Designing a minibinder against a DUF1579 domain-containing protein

The target is a DUF1579 domain-containing protein, or possibly one domain of it, from the Telluria group of bacteria. Its binding site spans several strands and nearby loops, mixing nonpolar and aromatic side chains with charged ones. All structures here are computed, and outcomes reflect predictions about the interface rather than measured affinities.

Target sequence: MAAVPQAGLAADAPAAAARLAPLAFLAGHCWRGDMPGGKASDTHCYEWVYGGHYLRDRHVVRAPGRPDYEGETLYFYDHGRQQIAYIYYENAGGIGRGLALGEGEGERLVFPEAEFVSASGGKLAYRATWQRIGDAAYEASNEIKRDGQWHSEFKMRLNKVAP

The starting design, a helical binder of 78 residues: DDDDDAIEDLIEAVLLFPSGPGHLSAIKAFAANPSGPVDDADDLKKMIRKVDPDISEEKLEEALDLALYFIKIFKGPD

Its first, second and fourth helices meet the target, as does the loop between the first two. Every change is made to the binder, starting from the running best.

Step 1 changes phenylalanine 17 to methionine, histidine 23 to asparagine, lysine 28 to phenylalanine and asparagine 33 to glutamine. On the target, Phe17 rests on Pro36, His23 on Met35 and Phe154, and Lys28 on Tyr69, while Asn33 grazes Arg66. Predicted binding is improved, and all four are kept. Met17 now meets the target's Ser152 and Phe154, Asn23 its Met156, and Phe28 its Tyr69, Phe116 and Leu124; Gln33 hydrogen-bonds to its Arg66. A ring plausibly suits that greasy patch better than lysine, but no single change can take the credit.

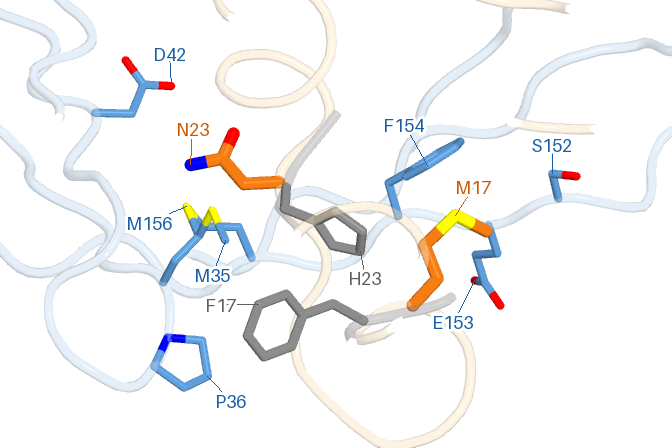
Histidine 23 to asparagine and phenylalanine 17 to methionine, with old side chains gray, new ones orange, and target residues including Met35, Pro36, Phe154 and Met156 blue. Only one of the repeated predictions is pictured each time, with dashes for its possible hydrogen bonds; a bond that most other predictions lack is treated as absent in the text.

Step 2 changes isoleucine 73 to leucine in the fourth helix. Ile73 lies against the target's Gly122, Lys123 and Leu124, and its backbone hydrogen-bonds to target Ser118 and Ser120. Predicted binding is essentially unchanged, so isoleucine stays. Leucine makes the same contacts, suggesting that either branching pattern fits.

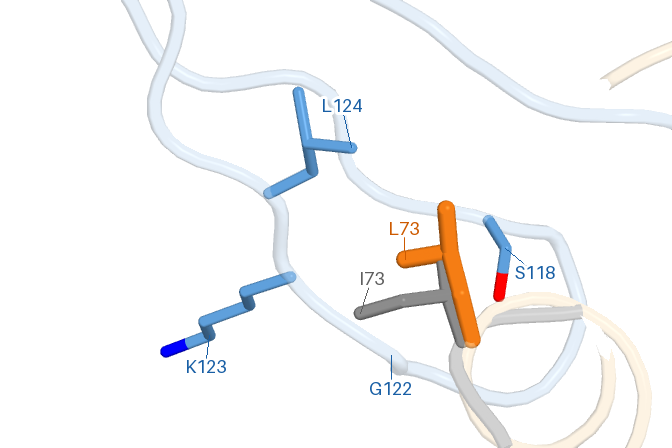
Isoleucine 73 to leucine, beside target Ser118, Gly122, Lys123 and Leu124.

Step 3 changes phenylalanine 28 to methionine, replacing the second-helix ring that covers the target's Tyr69, Phe116 and Leu124. The change is computed to be about neutral and is not kept. Methionine loses target Tyr69 but holds the other two, so a long nonpolar chain can apparently stand in for the ring.

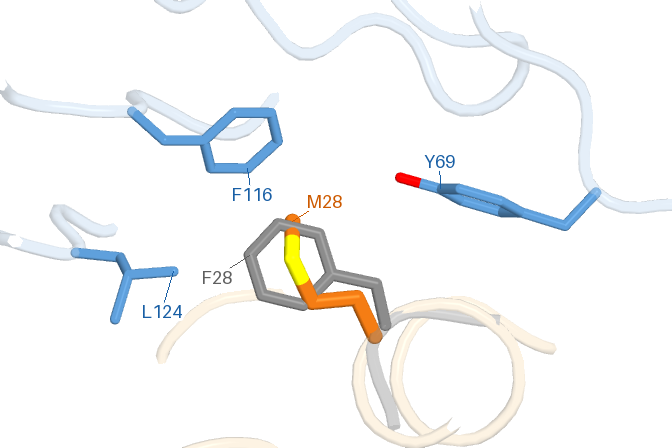
Phenylalanine 28 to methionine, with target Tyr69, Phe116 and Leu124.

Step 4 changes proline 21 to glutamate and isoleucine 73 to valine. Pro21, in the loop, touches the target's Pro36, and Ile73 its Gly122, Lys123 and Leu124. The result is a better predicted binder and becomes the running best. Glu21 still touches target Pro36, while Val73 keeps the backbone hydrogen bonds and gives up target Gly122. These contacts do not explain the gain or show which change supplies it.

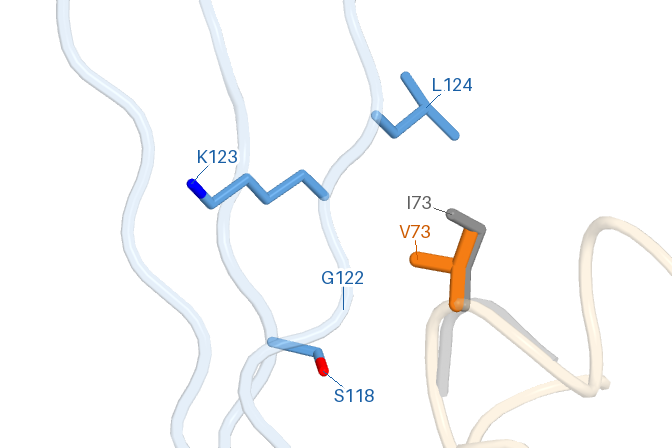
Isoleucine 73 to valine, near target Ser118, Gly122, Lys123 and Leu124.

Step 5 changes glutamate 12 to aspartate in the first helix, where Glu12 forms a salt bridge with the target's Lys39. Predicted binding stays about level, and glutamate remains. The shorter acid makes the same bridge, so charge probably matters more than reach.

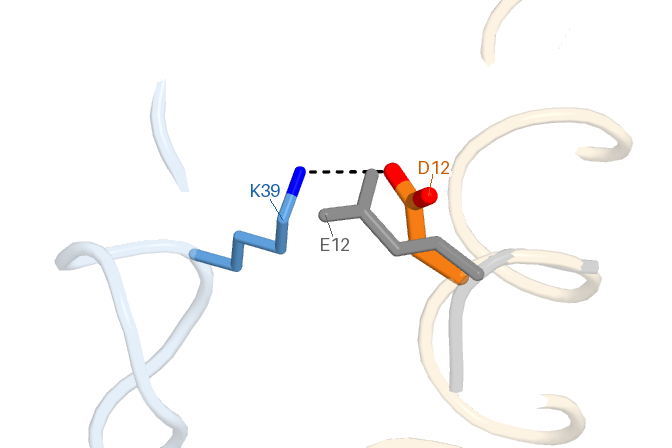
Glutamate 12 to aspartate, with target Lys39.

Step 6 changes phenylalanine 28 to asparagine and lysine 75 to asparagine. Phe28 covers the target's Tyr69, Phe116 and Leu124, and Lys75 brushes its Ser120. Predicted binding is reduced, and the pair is dropped. Asn75 has the same faint contact, but Asn28 loses target Phe116 and hardly reaches the rest. A short polar side chain likely leaves this patch poorly covered, though that change is not tested alone.

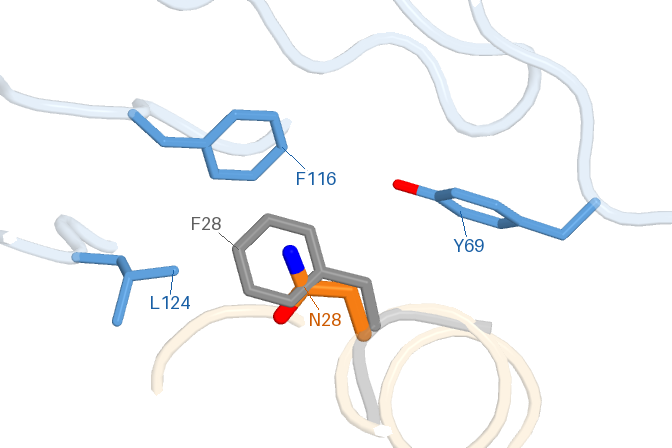
Phenylalanine 28 to asparagine, with target Tyr69, Phe116 and Leu124.

Step 7 changes phenylalanine 28 to alanine, alanine 29 to proline, glutamine 33 to leucine and valine 73 to phenylalanine. On the target, Phe28 covers Tyr69, Phe116 and Leu124, Ala29 meets Val61 and Tyr69, Gln33 lies along Arg66, and Val73 touches Lys123 and Leu124. This far poorer predicted binder is discarded. No reliable bound arrangement emerges, so there are no contacts to read. Lost nonpolar bulk, a helix-disrupting proline and crowding at binder position 73 are all possible causes.

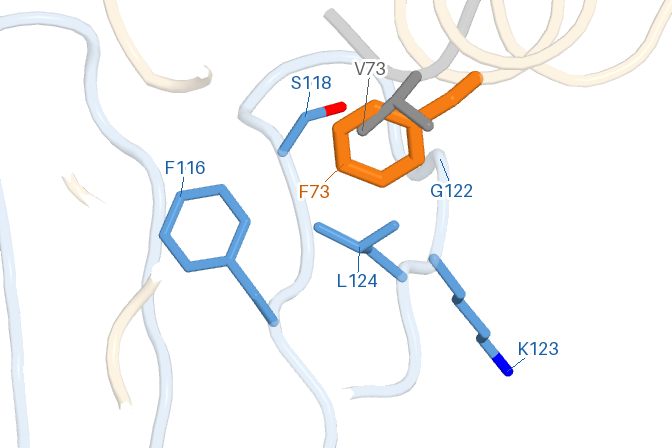
Valine 73 to phenylalanine, with target Phe116, Ser118, Lys123 and Leu124.

Step 8 changes aspartate 9 to histidine, glutamate 12 to arginine, leucine 24 to glutamine and leucine 66 to arginine. On the target, Asp9 skims Arg66, Glu12 pairs with Lys39, Leu24 rests on Asn142 and Phe154, and Leu66 on Arg146. Predicted binding is greatly reduced, and none is kept. His9 and Arg12 make only glancing contact, and Gln24 retains just target Phe154. The binder's new Arg66 pairs with target Glu153 but sits near the like-charged target Arg146. Added positive charge and a more polar position 24 may both hurt.

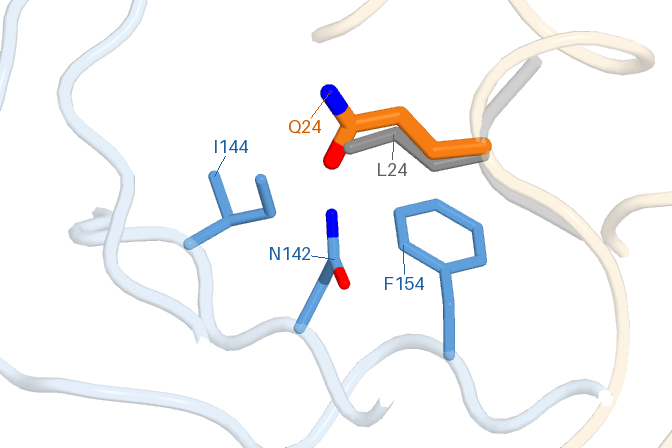
Leucine 24 to glutamine, with target Asn142, Ile144 and Phe154.

Step 9 changes alanine 13 to leucine, at a first-helix position touching the target's Met35. The change is computed to be favorable and joins the running best. Leucine meets the same methionine, probably burying more of it. Nearby, the binder's Asn23 takes over from its Ser25 in hydrogen-bonding to target Asp42, and its Leu24 gains target Tyr126.

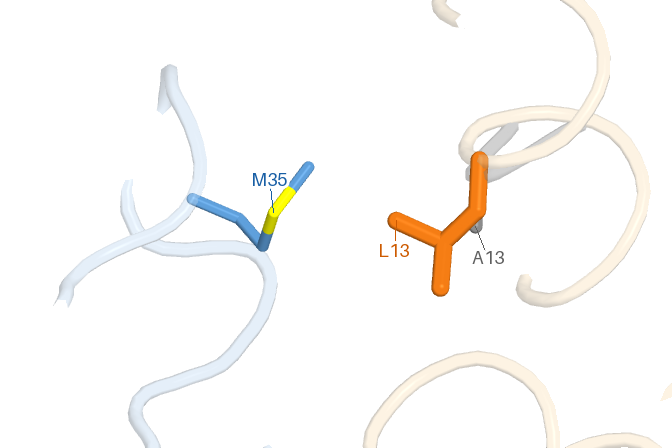
Alanine 13 to leucine, beside target Met35.

Step 10 changes alanine 26 to phenylalanine and phenylalanine 28 to methionine. Ala26 just reaches the target's Ala40 and Val61, while Phe28 covers its Tyr69, Phe116 and Leu124. The pair is computed to be unfavorable and is left out. Phe26 presses on the target's Asp34, Met35, Ala40, Ser41, Asp42, Val61 and Met156, but the binder's Asn23 loses target Asp42, and Met28 misses target Leu124. Since Met28 alone was neutral earlier, suspicion falls on the new ring.

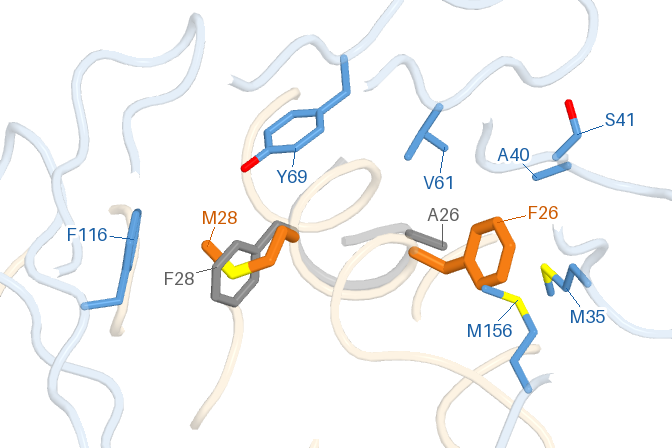
Alanine 26 to phenylalanine and phenylalanine 28 to methionine, with target Met35, Ala40, Val61, Tyr69 and Phe116.

Step 11 changes methionine 17 to glycine, glycine 22 to aspartate, asparagine 23 to leucine and valine 73 to glutamate. On the target, Met17 touches Phe154, Gly22 bonds backbone to backbone with Lys155, Asn23 meets Asp42 and Met156, and Val73 meets Phe116, Lys123 and Leu124. Predicted binding is much reduced, with no trustworthy placement of the binder, and the set is rejected. The loop may need glycine's flexibility, and glutamate may suit a largely nonpolar patch poorly, but the causes cannot be separated.

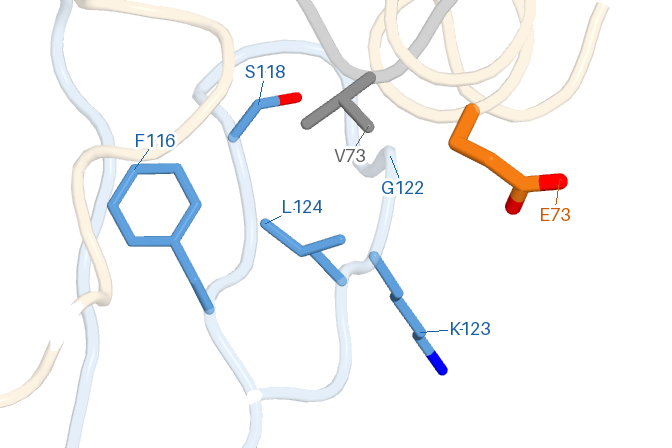
Valine 73 to glutamate, with target Phe116, Ser118, Lys123 and Leu124.

Step 12 changes alanine 26 to phenylalanine and aspartate 65 to alanine. Ala26 grazes the target's Ala40 and Val61, and Asp65 its Arg146. The design is a poorer predicted binder, so the running best stands. Ala65 has no lasting target contact. Phe26 makes the same broad contacts as before, and the binder's Asn23 again leaves target Asp42, hinting that the ring displaces its neighbors.

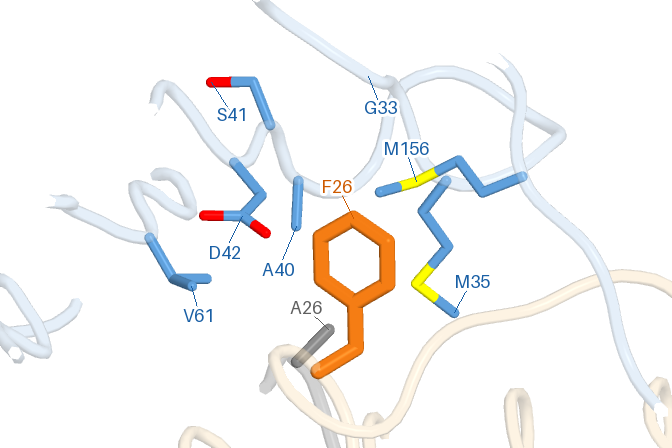
Alanine 26 to phenylalanine, with target Met35, Ala40, Ser41, Asp42 and Val61.

Step 13 changes alanine 26 to phenylalanine and leucine 66 to isoleucine. Ala26 sits lightly by the target's Ala40 and Val61, and Leu66 rests on its Arg146. Predicted binding is reduced, and neither is kept. Ile66 preserves its contact, whereas the binder's Asn23 and Gln33 lose their hydrogen bonds to target Asp42 and Arg66. The ring again seems the likelier cause.

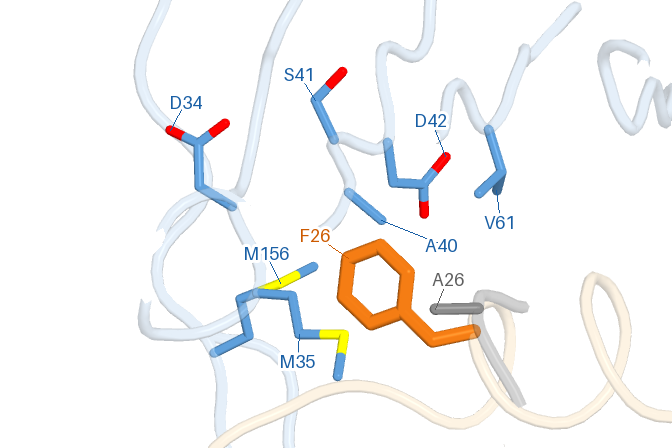
Alanine 26 to phenylalanine, near target Asp34, Met35, Asp42 and Met156.

Step 14 changes alanine 6 to valine and alanine 26 to phenylalanine. Ala6 brushes the target's Arg66, and Ala26 its Ala40 and Val61. The combination is computed to be unfavorable and is set aside. Val6 settles against target Arg66, but with Phe26 present the binder's Asn23 loses target Asp42 and its Phe30 loses target Ala63. Any benefit from valine appears to be outweighed.

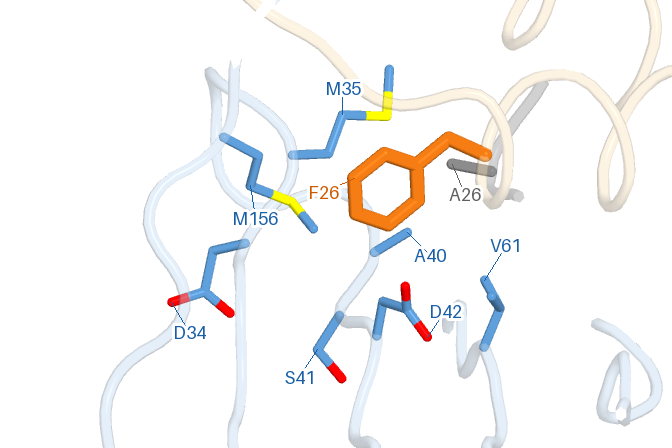
Alanine 26 to phenylalanine, among target Met35, Ala40, Asp42 and Val61.

Step 15 changes only alanine 26 to phenylalanine, replacing the methyl group near the target's Ala40 and Val61. This is a poorer predicted binder, and alanine stays. The ring makes its broad contacts, the binder's Asn23 swaps target Asp42 for Asn142, and its Phe28 slips off target Leu124. Phe26 is therefore enough to lower predicted binding, probably by wedging into too small a space. Touching more of the target need not mean fitting it better.

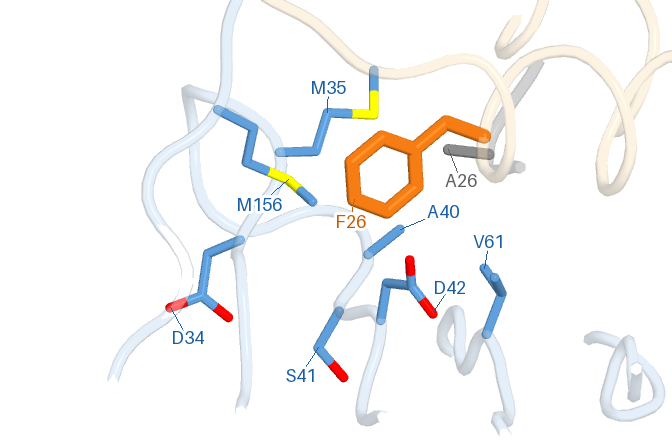
Alanine 26 to phenylalanine, with target Ala40, Ser41, Asp42, Val61 and Met156.

Step 16 changes leucine 16 to glutamine, glutamate 21 to aspartate, phenylalanine 30 to tyrosine and tyrosine 69 to aspartate. On the target, Leu16 touches Pro36, Glu21 skims Met35, Pro36, Phe154 and Lys155, and Phe30 meets Ala63 and Arg66; the binder's Tyr69 covers target Leu124, Ile144 and Arg146. Predicted binding is sharply reduced, and the set is dropped. Gln16 loses steady contact and Asp21 stays marginal. Tyr30 adds a hydrogen bond to the backbone of target Lys39, and Asp69 a salt bridge to target Arg146, but these apparently cannot repay the lost nonpolar packing.

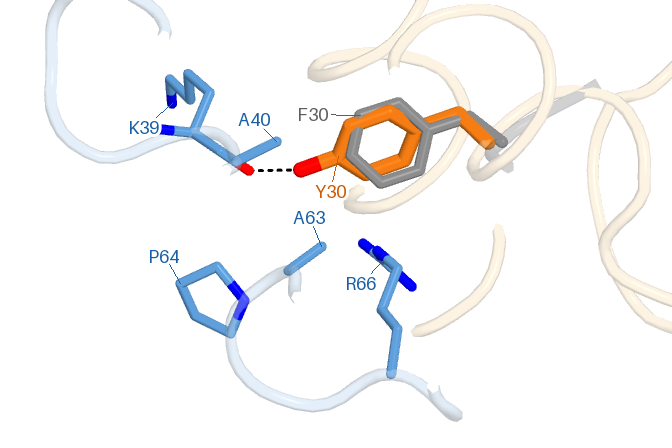
Phenylalanine 30 to tyrosine, with target Lys39, Ala63 and Arg66.

Step 17 changes aspartate 5 to glutamate, glutamate 12 to lysine, leucine 16 to valine and leucine 24 to asparagine. On the target, Asp5 grazes Arg66, Glu12 pairs with Lys39, Leu16 touches Pro36, and Leu24 rests on Tyr126 and Phe154. The changes are computed to be strongly unfavorable and are not kept. Glu5 gains a salt bridge to target Arg66, but Lys12 faces the like-charged target Lys39, Val16 loses steady contact, and Asn24 loses target Tyr126. Repulsion and thinner packing probably combine.

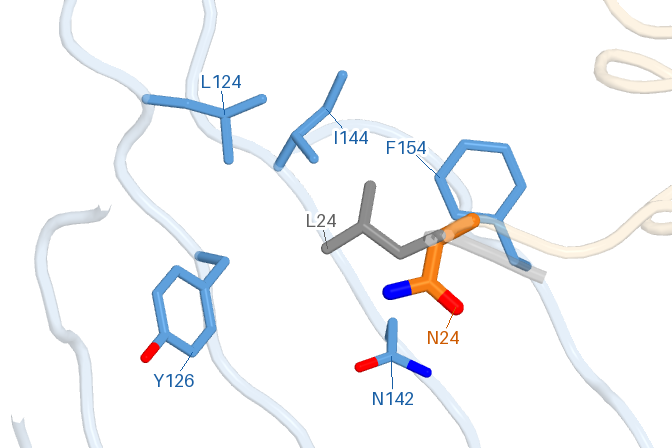
Leucine 24 to asparagine, with target Leu124, Tyr126, Asn142, Ile144 and Phe154.

Step 18 changes aspartate 9 to asparagine, phenylalanine 28 to leucine, alanine 29 to glutamine and phenylalanine 30 to isoleucine. On the target, Asp9 pairs with Arg66, Phe28 covers Tyr69, Phe116 and Leu124, Ala29 meets Val61 and Tyr69, and Phe30 meets Ala63 and Arg66. The result is a much poorer predicted binder and is discarded. Gln29 hydrogen-bonds to target Arg66 and the backbone of target Val61 and Pro67. However, Asn9 gives up the salt bridge, Leu28 loses target Leu124, and Ile30 loses target Ala63. The larger residue at 29 may also shift the helix.

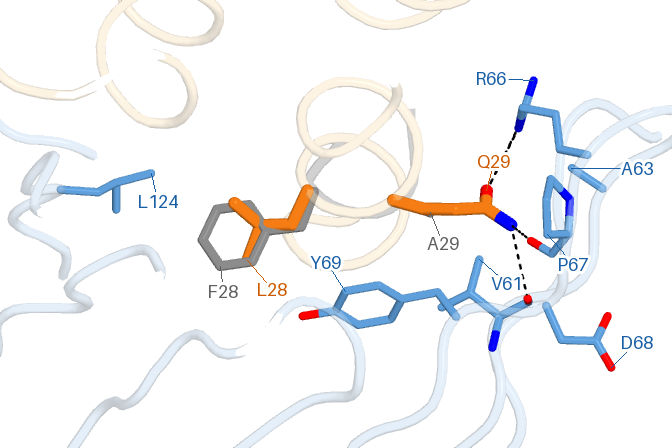
Alanine 29 to glutamine and phenylalanine 28 to leucine, with target Val61, Arg66, Pro67, Tyr69 and Leu124.

The overall best is the design from step 9, a far better predicted binder than the start, with a confidently modelled interface. It carries Leu13, Met17, Glu21, Asn23, Phe28, Gln33 and Val73.

Final sequence: DDDDDAIEDLIELVLLMPSGEGNLSAIFAFAAQPSGPVDDADDLKKMIRKVDPDISEEKLEEALDLALYFIKVFKGPD

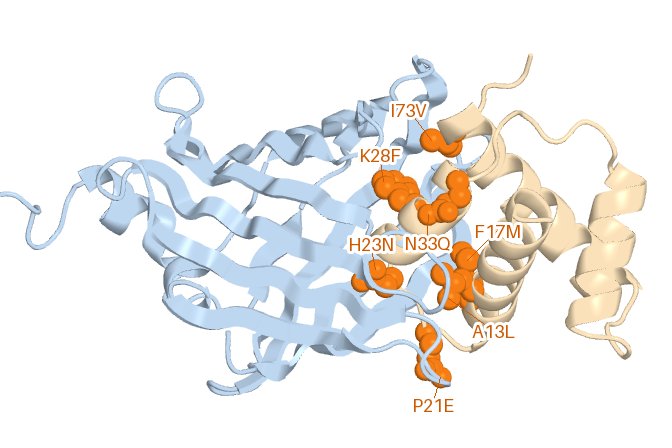
The whole final complex, with the target pale blue, the binder pale orange, and side chains that differ from the start as orange spheres.

The predictions favor broad nonpolar coverage of this target. In the first two helices, binder Leu13 and Leu16 cover target Met35 and Pro36, and binder Met17, Leu24 and Ile27 gather around target Phe154. Position 28 suits phenylalanine or methionine against target Phe116 and Leu124. In the fourth helix, the binder's aromatic Tyr69, Phe70 and Phe74 spread over target Leu124, Ile144 and Phe116, and an aliphatic residue at 73 sits where the backbone bonds to target Ser118 and Ser120.

The favored polar contacts are acids at binder positions 9 and 12 facing target Arg66 and Lys39, binder Asn23 and Gln33 bonding to target Asp42 and Arg66, and the backbone of binder Gly20 and Gly22 pairing with target Lys155. The clearest thing to avoid is phenylalanine at binder position 26, where the small alanine is preferred. With less certainty, since the changes came in groups, the predictions also disfavor positive charge at 12 or 66, replacing alanine 29 with proline or glutamine, and trading nonpolar side chains at 16, 24, 28, 69 or 73 for polar ones.